The binder covers two helical stretches and the neighboring loops of a thioredoxin domain-containing protein from Bacillaceae, a surface that mixes hydrophobic and charged side chains.

Target sequence: MNNQTTINKAIYTFTPLCGTCQLAGKMLDIAKEVLPNASLEKVNLNYAKELAEEYQIQSVPCLILIKDNQPIEKIYAFHSVPYLVDQLKRITE

Starting nanobody: QVQLVESGGGLVQAGGSLRLSCAASESISSLFFIGWFRQAPGPEREFVATIFIGPGKIYYRNSVKGRFTISRDNAKNTVYLQMNNMKPEDTAVYYCAAIKLDARNPVTYTKYWGQGTQVTVSS

Co-folded model of the target and the binder:
Amino acid sequence: MNNQTTINKAIYTFTPLCGTCQLAGKMLDIAKEVLPNASLEKVNLNYAKELAEEYQIQSVPCLILIKDNQPIEKIYAFHSVPYLVDQLKRITE
Amino acid sequence: QVQLVESGGGLVQAGGSLRLSCAASESISSLFFIGWFRQAPGPEREFVATIFIGPGKIYYRNSVKGRFTISRDNAKNTVYLQMNNMKPEDTAVYYCAAIKLDARNPVTYTKYWGQGTQVTVSS
Repeated sequence: MNNQTTINKAIYTFTPLCGTCQLAGKMLDIAKEVLPNASLEKVNLNYAKELAEEYQIQSVPCLILIKDNQPIEKIYAFHSVPYLVDQLKRITE
Repeated sequence: QVQLVESGGGLVQAGGSLRLSCAASESISSLFFIGWFRQAPGPEREFVATIFIGPGKIYYRNSVKGRFTISRDNAKNTVYLQMNNMKPEDTAVYYCAAIKLDARNPVTYTKYWGQGTQVTVSS
């Protein structure tokens, strides 16, 4: 019953055993400092199997962009902080 | 420790212009990014315009794009925000903010804020 509620958010998925996830998460922290109003949720995928199945997450780290209640992209290559700011802007305004 | 000092705020009529300055206590070249944020009545500061110093990449909030221009003068360690065609919704306290990465550990950073300067746009 959320047809009247627009959901725009980013979901960052990680696991504790993921070697690259610490850096990726910190890059997102810095990007969030640039865009403090961006809705960003960090999810430990070990406790979220249903999320992994729903979005067909193939590996971590993964950033899922949701705009107007729809997943518009899954991002596995984080590249740079400016790149992540570009991605977060897509779901922030 | 980086100190940031904003100036140039004030009262302007809708459609008018103001130019904000942010003087930094050290070279802008040493920063990861520097930019402008604002806070209207309410709990959250919002992004206005930023420069990532290395690549020179500039970002604007969509509602100010085409009206506001961020620029810098490295010789003066100063960043500017030129605000044109101002609207009542631009009324806010404007803050300069910067991030500096730790040279020893690049995943570590420090965030610095200025004291803020009031901008009021009257109808």

Numbering runs sequentially along each chain, without an antibody scheme. The nanobody's CDR3 lies along the target helix bearing K26, I30, E33 and V34, while CDR2 meets target V81, P82, V85 and D86. CDR1 and the framework add further contacts.

All structures and binding outcomes here are computed, not measured. Each step changes the current lead, initially the starting nanobody, and is compared with it.

## Step 1: T50K and I99S

What happens with polar side chains at these binder positions?

Prediction: The pair ranks far lower. CDR2's T50 only grazes target V34, and CDR3's I99 rests against target E33. A charge near hydrophobic surface or lost packing could be responsible, but the variant has no reliable pose to inspect.

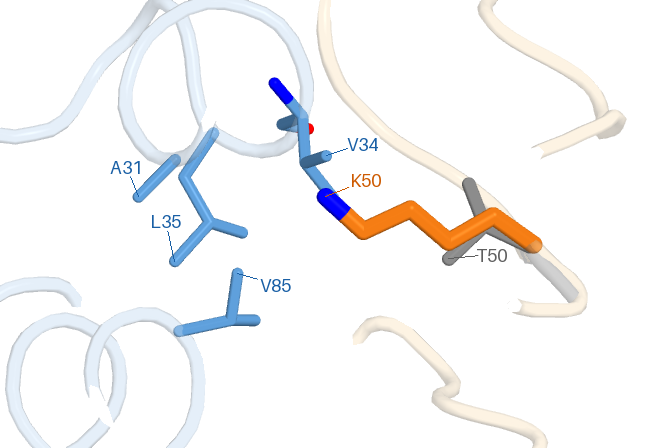
T50K, overlaid on the earlier pose near target A31, V34, L35 and V85, with the old side chain gray, the new one orange and target residues blue. Only one of the repeated predictions is pictured each time, with dashes for its possible hydrogen bonds; some don't hold up in repeat predictions, and the text doesn't count them.

## Step 2: F33Y and L101V

How does a hydroxyl in CDR1 fare alongside a shorter CDR3 side chain?

Prediction: The design is predicted to bind more weakly. Binder Y33 keeps the contact with target V34 and adds a hydrogen bond to target E33's backbone. Binder position 101 skims target I30 either way, so the contacts leave the drop unexplained.

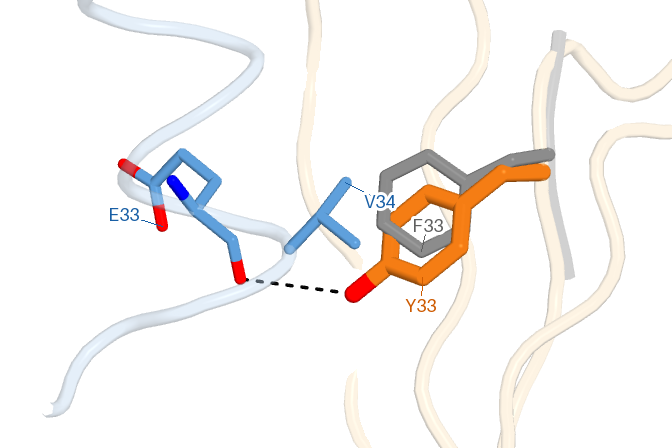
F33Y beside target E33 and V34.

## Step 3: F33A

What if this CDR1 ring is removed?

Prediction: The ranking is about the same. Alanine gives up the packing against target V34, perhaps tolerably because binder F37, F47 and F52 also cover that valine. The lead is unchanged.

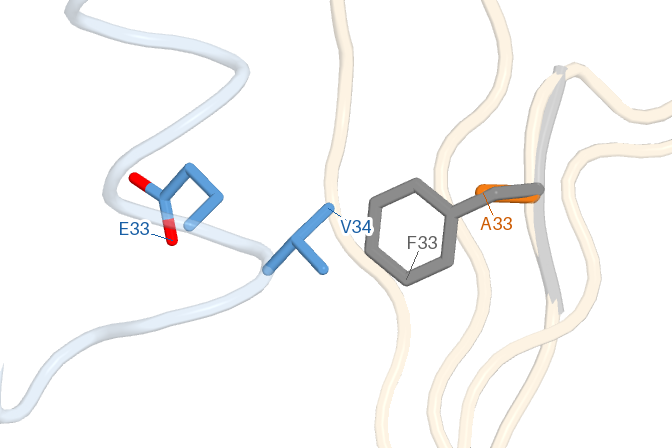
F33A near target E33 and V34.

## Step 4: F52H

Can histidine stand in for this CDR2 phenylalanine?

Prediction: F52H underperforms in silico. Binder F52 spans target V34, V81, P82 and V85, whereas histidine retains only P82. The smaller, more polar ring seems a poor match for this hydrophobic patch, even with a new backbone hydrogen bond from binder F47 to target N37.

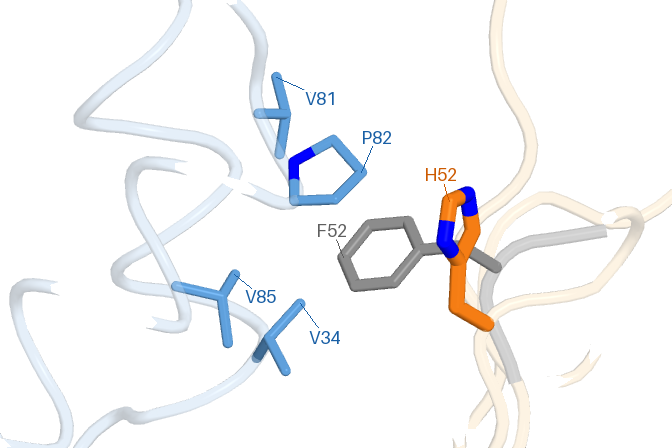
F52H with target V34, V81, P82 and V85.

## Step 5: I99L and V107L

What do leucines do at these CDR3 positions?

Prediction: The pair is predicted to bind more tightly and becomes the current lead. Binder L99 reaches target I30 as well as E33, and L107 adds target Q22 to L23 and K26. Binder F33 also gains contact with target E33. Leucine branches farther from the backbone, which may help it reach along the helix, though neither change is tested alone.

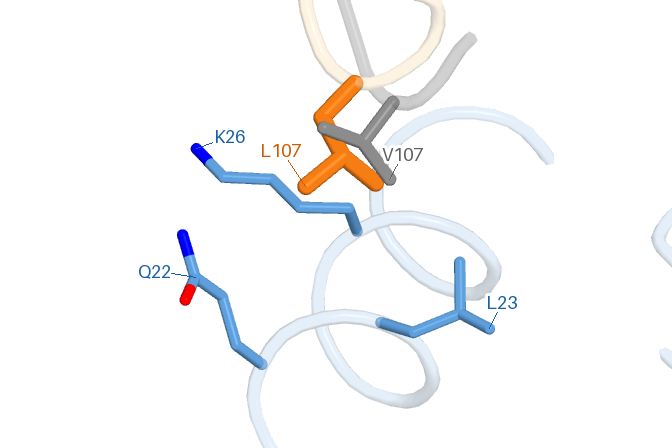
V107L beside target Q22, L23 and K26.

## Step 6: F33A and L107V

How does the new lead respond to trimming both side chains?

Prediction: It ranks lower. Binder A33 leaves target E33 and V34, V107 holds only target K26, and L99 loses target I30. Since F33A was neutral earlier, the shorter residue at 107 is the likelier cause, although the background now differs.

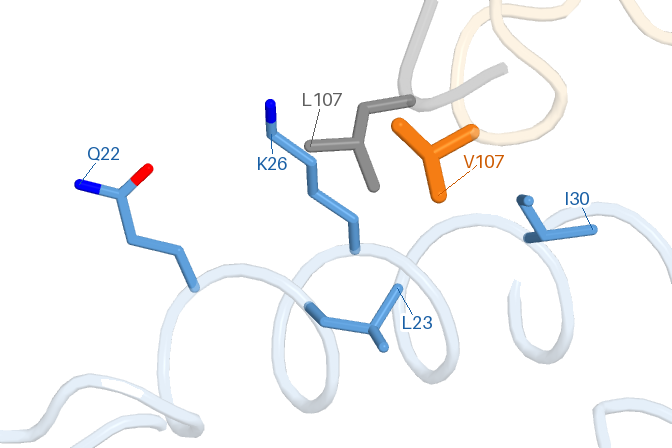
L107V with target Q22, L23, K26 and I30.

## Step 7: Y109R

What if CDR3 offers target E33 another positive charge?

Prediction: Y109R is computed to be strongly unfavorable. Binder Y109 lies against target I30 and E33 and hydrogen-bonds to the latter. Arginine forms a salt bridge with E33 and touches target D29 and I30, but binder L99 loses target I30 and L107 loses target Q22. The ring may support the surrounding packing in a way a flexible charged chain cannot.

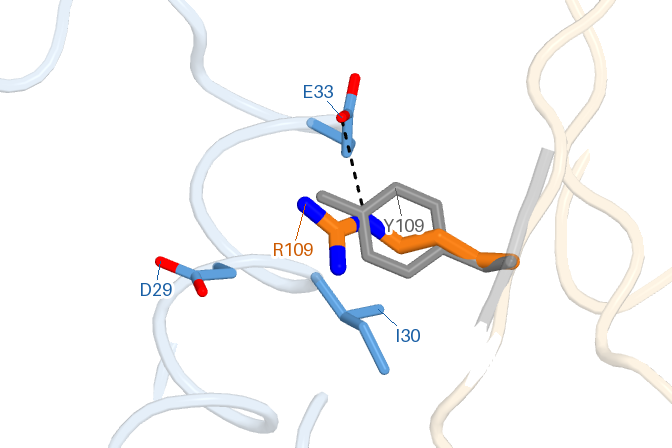
Y109R beside target D29, I30 and E33.

## Step 8: G54A and Y59W

How does CDR2 take an added methyl group and a larger ring?

Prediction: The pair outperforms the current lead in silico and replaces it. Binder position 54 has no lasting target contact before or after. W59 keeps tyrosine's packing on target P82 and V85 and a hydrogen bond to D86, but drops the bond to P82's backbone. Binder R45 gains a backbone hydrogen bond to target N37, while F52 loses target V34 and V85. These mixed shifts do not clearly explain the gain.

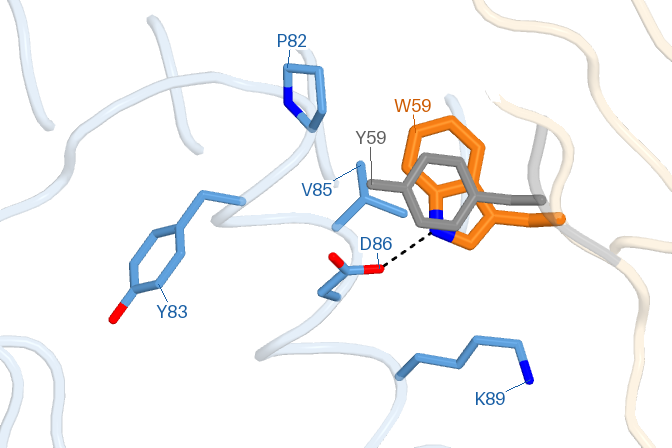
Y59W among target P82, Y83, V85, D86 and K89.

## Step 9: F33N and L107V

What about a small polar residue in CDR1 with valine back in CDR3?

Prediction: This design is predicted to bind far worse, and no dependable pose emerges. The changes replace binder F33, which touches target E33 and V34, and L107, which touches target L23 and K26. Asparagine may sit poorly beside V34, but its effect cannot be separated from the valine's.

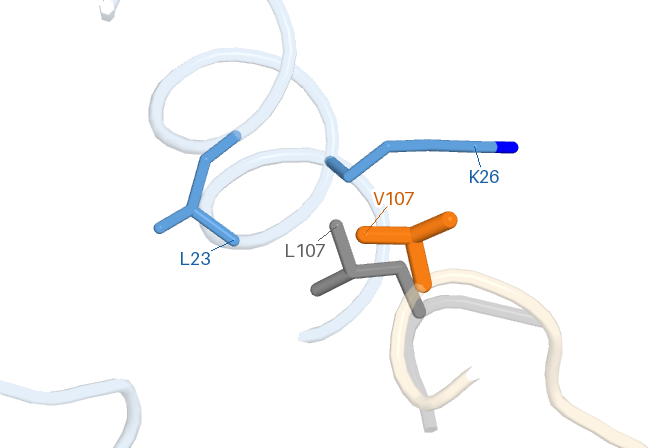
L107V near target L23 and K26.

## Step 10: F32L and W59Y

How does leucine in CDR1 combine with the original CDR2 tyrosine?

Prediction: The combination ranks lower. Binder F32 bridges target I30 and V81, while leucine merely brushes I30. Y59 recovers its hydrogen bond to target P82's backbone, but binder R45 loses its bond to target N37. Either change could contribute.

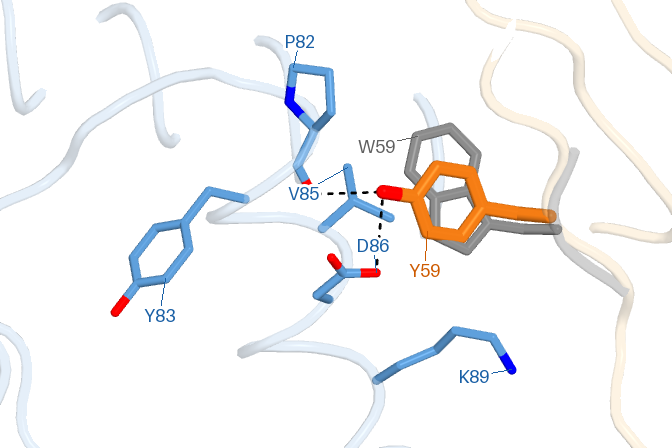
W59Y with target P82, Y83, V85, D86 and K89.

## Step 11: W59G and Y109W

What if tryptophan leaves CDR2 and appears in CDR3?

Prediction: The design ranks about level, and the lead stays. Binder G59 gives up target P82, V85 and D86, though binder K57 now meets P82. W109 spreads across target K26, D29 and I30 and still hydrogen-bonds to E33. A gain may offset a loss, or both changes may be mild.

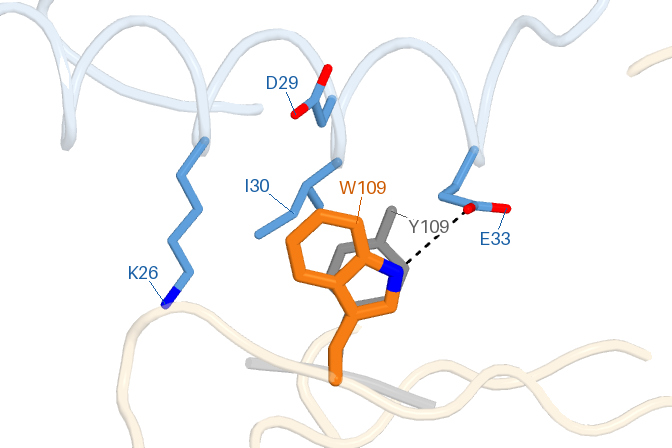
Y109W beside target K26, D29, I30 and E33.

## Step 12: F33K and F52L

Can lysine and leucine replace these two rings?

Prediction: The pair underperforms by a wide margin in silico. In the lead, binder F33 covers target E33 and V34, and F52 covers target V81 and P82. A charge beside V34 and a smaller residue at 52 are both plausible costs, but the pose is too uncertain to tell.

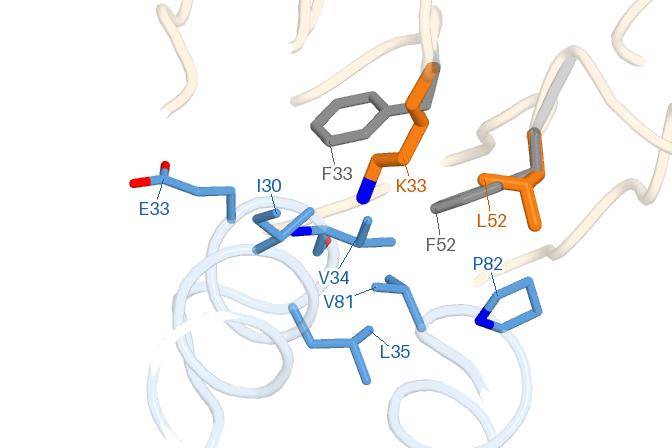
F33K and F52L, overlaid on the earlier pose near target I30, E33, V34, L35, V81 and P82.

## Step 13: F33Y and W59K

How does tyrosine in CDR1 pair with a positive charge in CDR2?

Prediction: Computed binding is roughly unchanged, so neither change is kept. Binder Y33 retains target V34 but not E33. K59 touches target P82 and forms a salt bridge with D86, losing V85. The charge pairing may make up for lost packing.

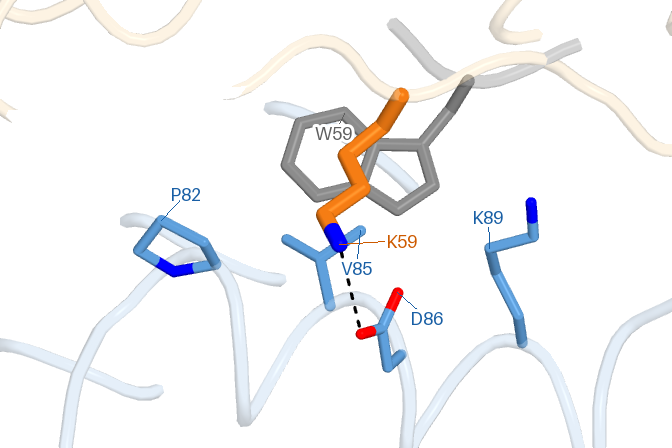
W59K with target P82, V85, D86 and K89.

## Step 14: W59Y and L107V

What happens when both positions return to their starting residues?

Prediction: The design is predicted to bind more weakly. Binder Y59 again hydrogen-bonds to target P82's backbone and D86, while V107 loses target L23 and keeps K26. Every variant restoring this valine has ranked lower, though always with a second change.

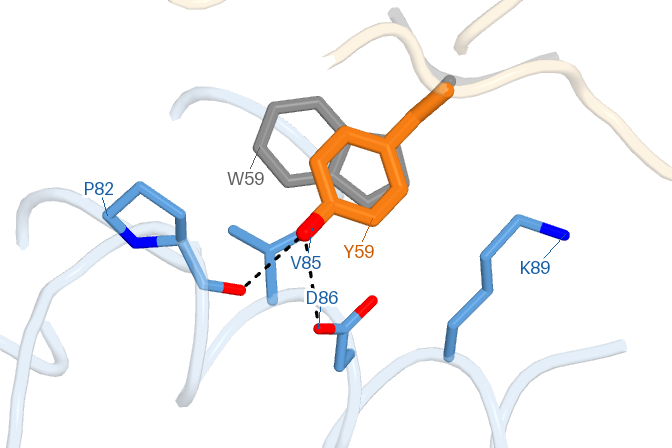
W59Y beside target P82, V85, D86 and K89.

## Step 15: W59I

What does a branched aliphatic side chain do here?

Prediction: W59I is computed to be favorable and becomes the current lead. Isoleucine gives up the hydrogen bond to target D86, keeps P82 and V85, and reaches K89. Binder F52 regains target V34, K57 meets target P82, and R61 meets target E93, though E44 loses its hydrogen bond to target N37. A compact hydrophobic residue may let its neighbors settle closer.

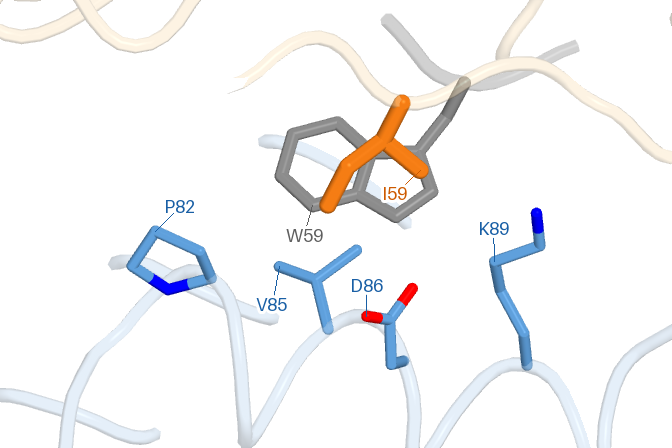
W59I among target P82, V85, D86 and K89.

## Step 16: K111F

Can a ring replace this CDR3 lysine?

Prediction: K111F is predicted to bind worse. Binder K111 lies against target E33, forming a salt bridge with its side chain and a hydrogen bond to its backbone. Phenylalanine can form neither and hardly reaches E33, which probably explains the drop. Binder F33, F52 and R61 also lose contacts.

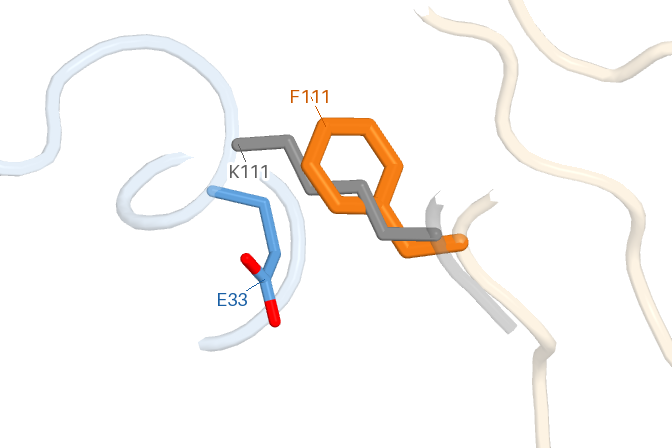
K111F beside target E33.

## What the target wants

The best design overall comes from step 15 and carries G54A, Y59I, I99L and V107L. It ranks far above the start, with a confidently predicted interface.

Final sequence: QVQLVESGGGLVQAGGSLRLSCAASESISSLFFIGWFRQAPGPEREFVATIFIAPGKIIYRNSVKGRFTISRDNAKNTVYLQMNNMKPEDTAVYYCAALKLDARNPLTYTKYWGQGTQVTVSS

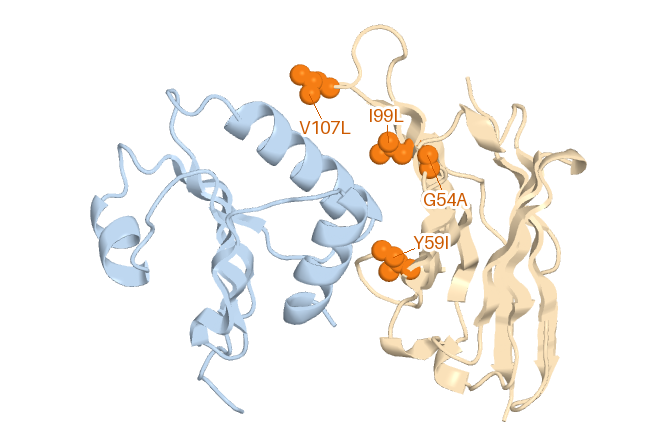
The final complex, with the target pale blue, the binder pale orange and side chains that differ from the start as orange spheres.

The predictions favor hydrophobic cover across both helices. On the binder, that means phenylalanine at 52 against target V34, V81 and P82, and isoleucine at 59 against target P82, V85 and K89, where a hydrogen bond to D86 proves dispensable. Leucines at 99 and 107 and phenylalanine at 32 also appear useful, on evidence from paired changes. Around target E33, the predictions favor lysine at binder 111 and a hydrogen-bonding aromatic at 109.

They argue against histidine at 52, arginine at 109 and phenylalanine at 111. Binder position 33 tolerates alanine in the starting design, but asparagine or lysine there, like lysine at 50 and serine at 99, appears only in pairs that rank far lower. A new hydrogen bond or salt bridge does not by itself improve predicted binding, particularly when nearby packing is lost.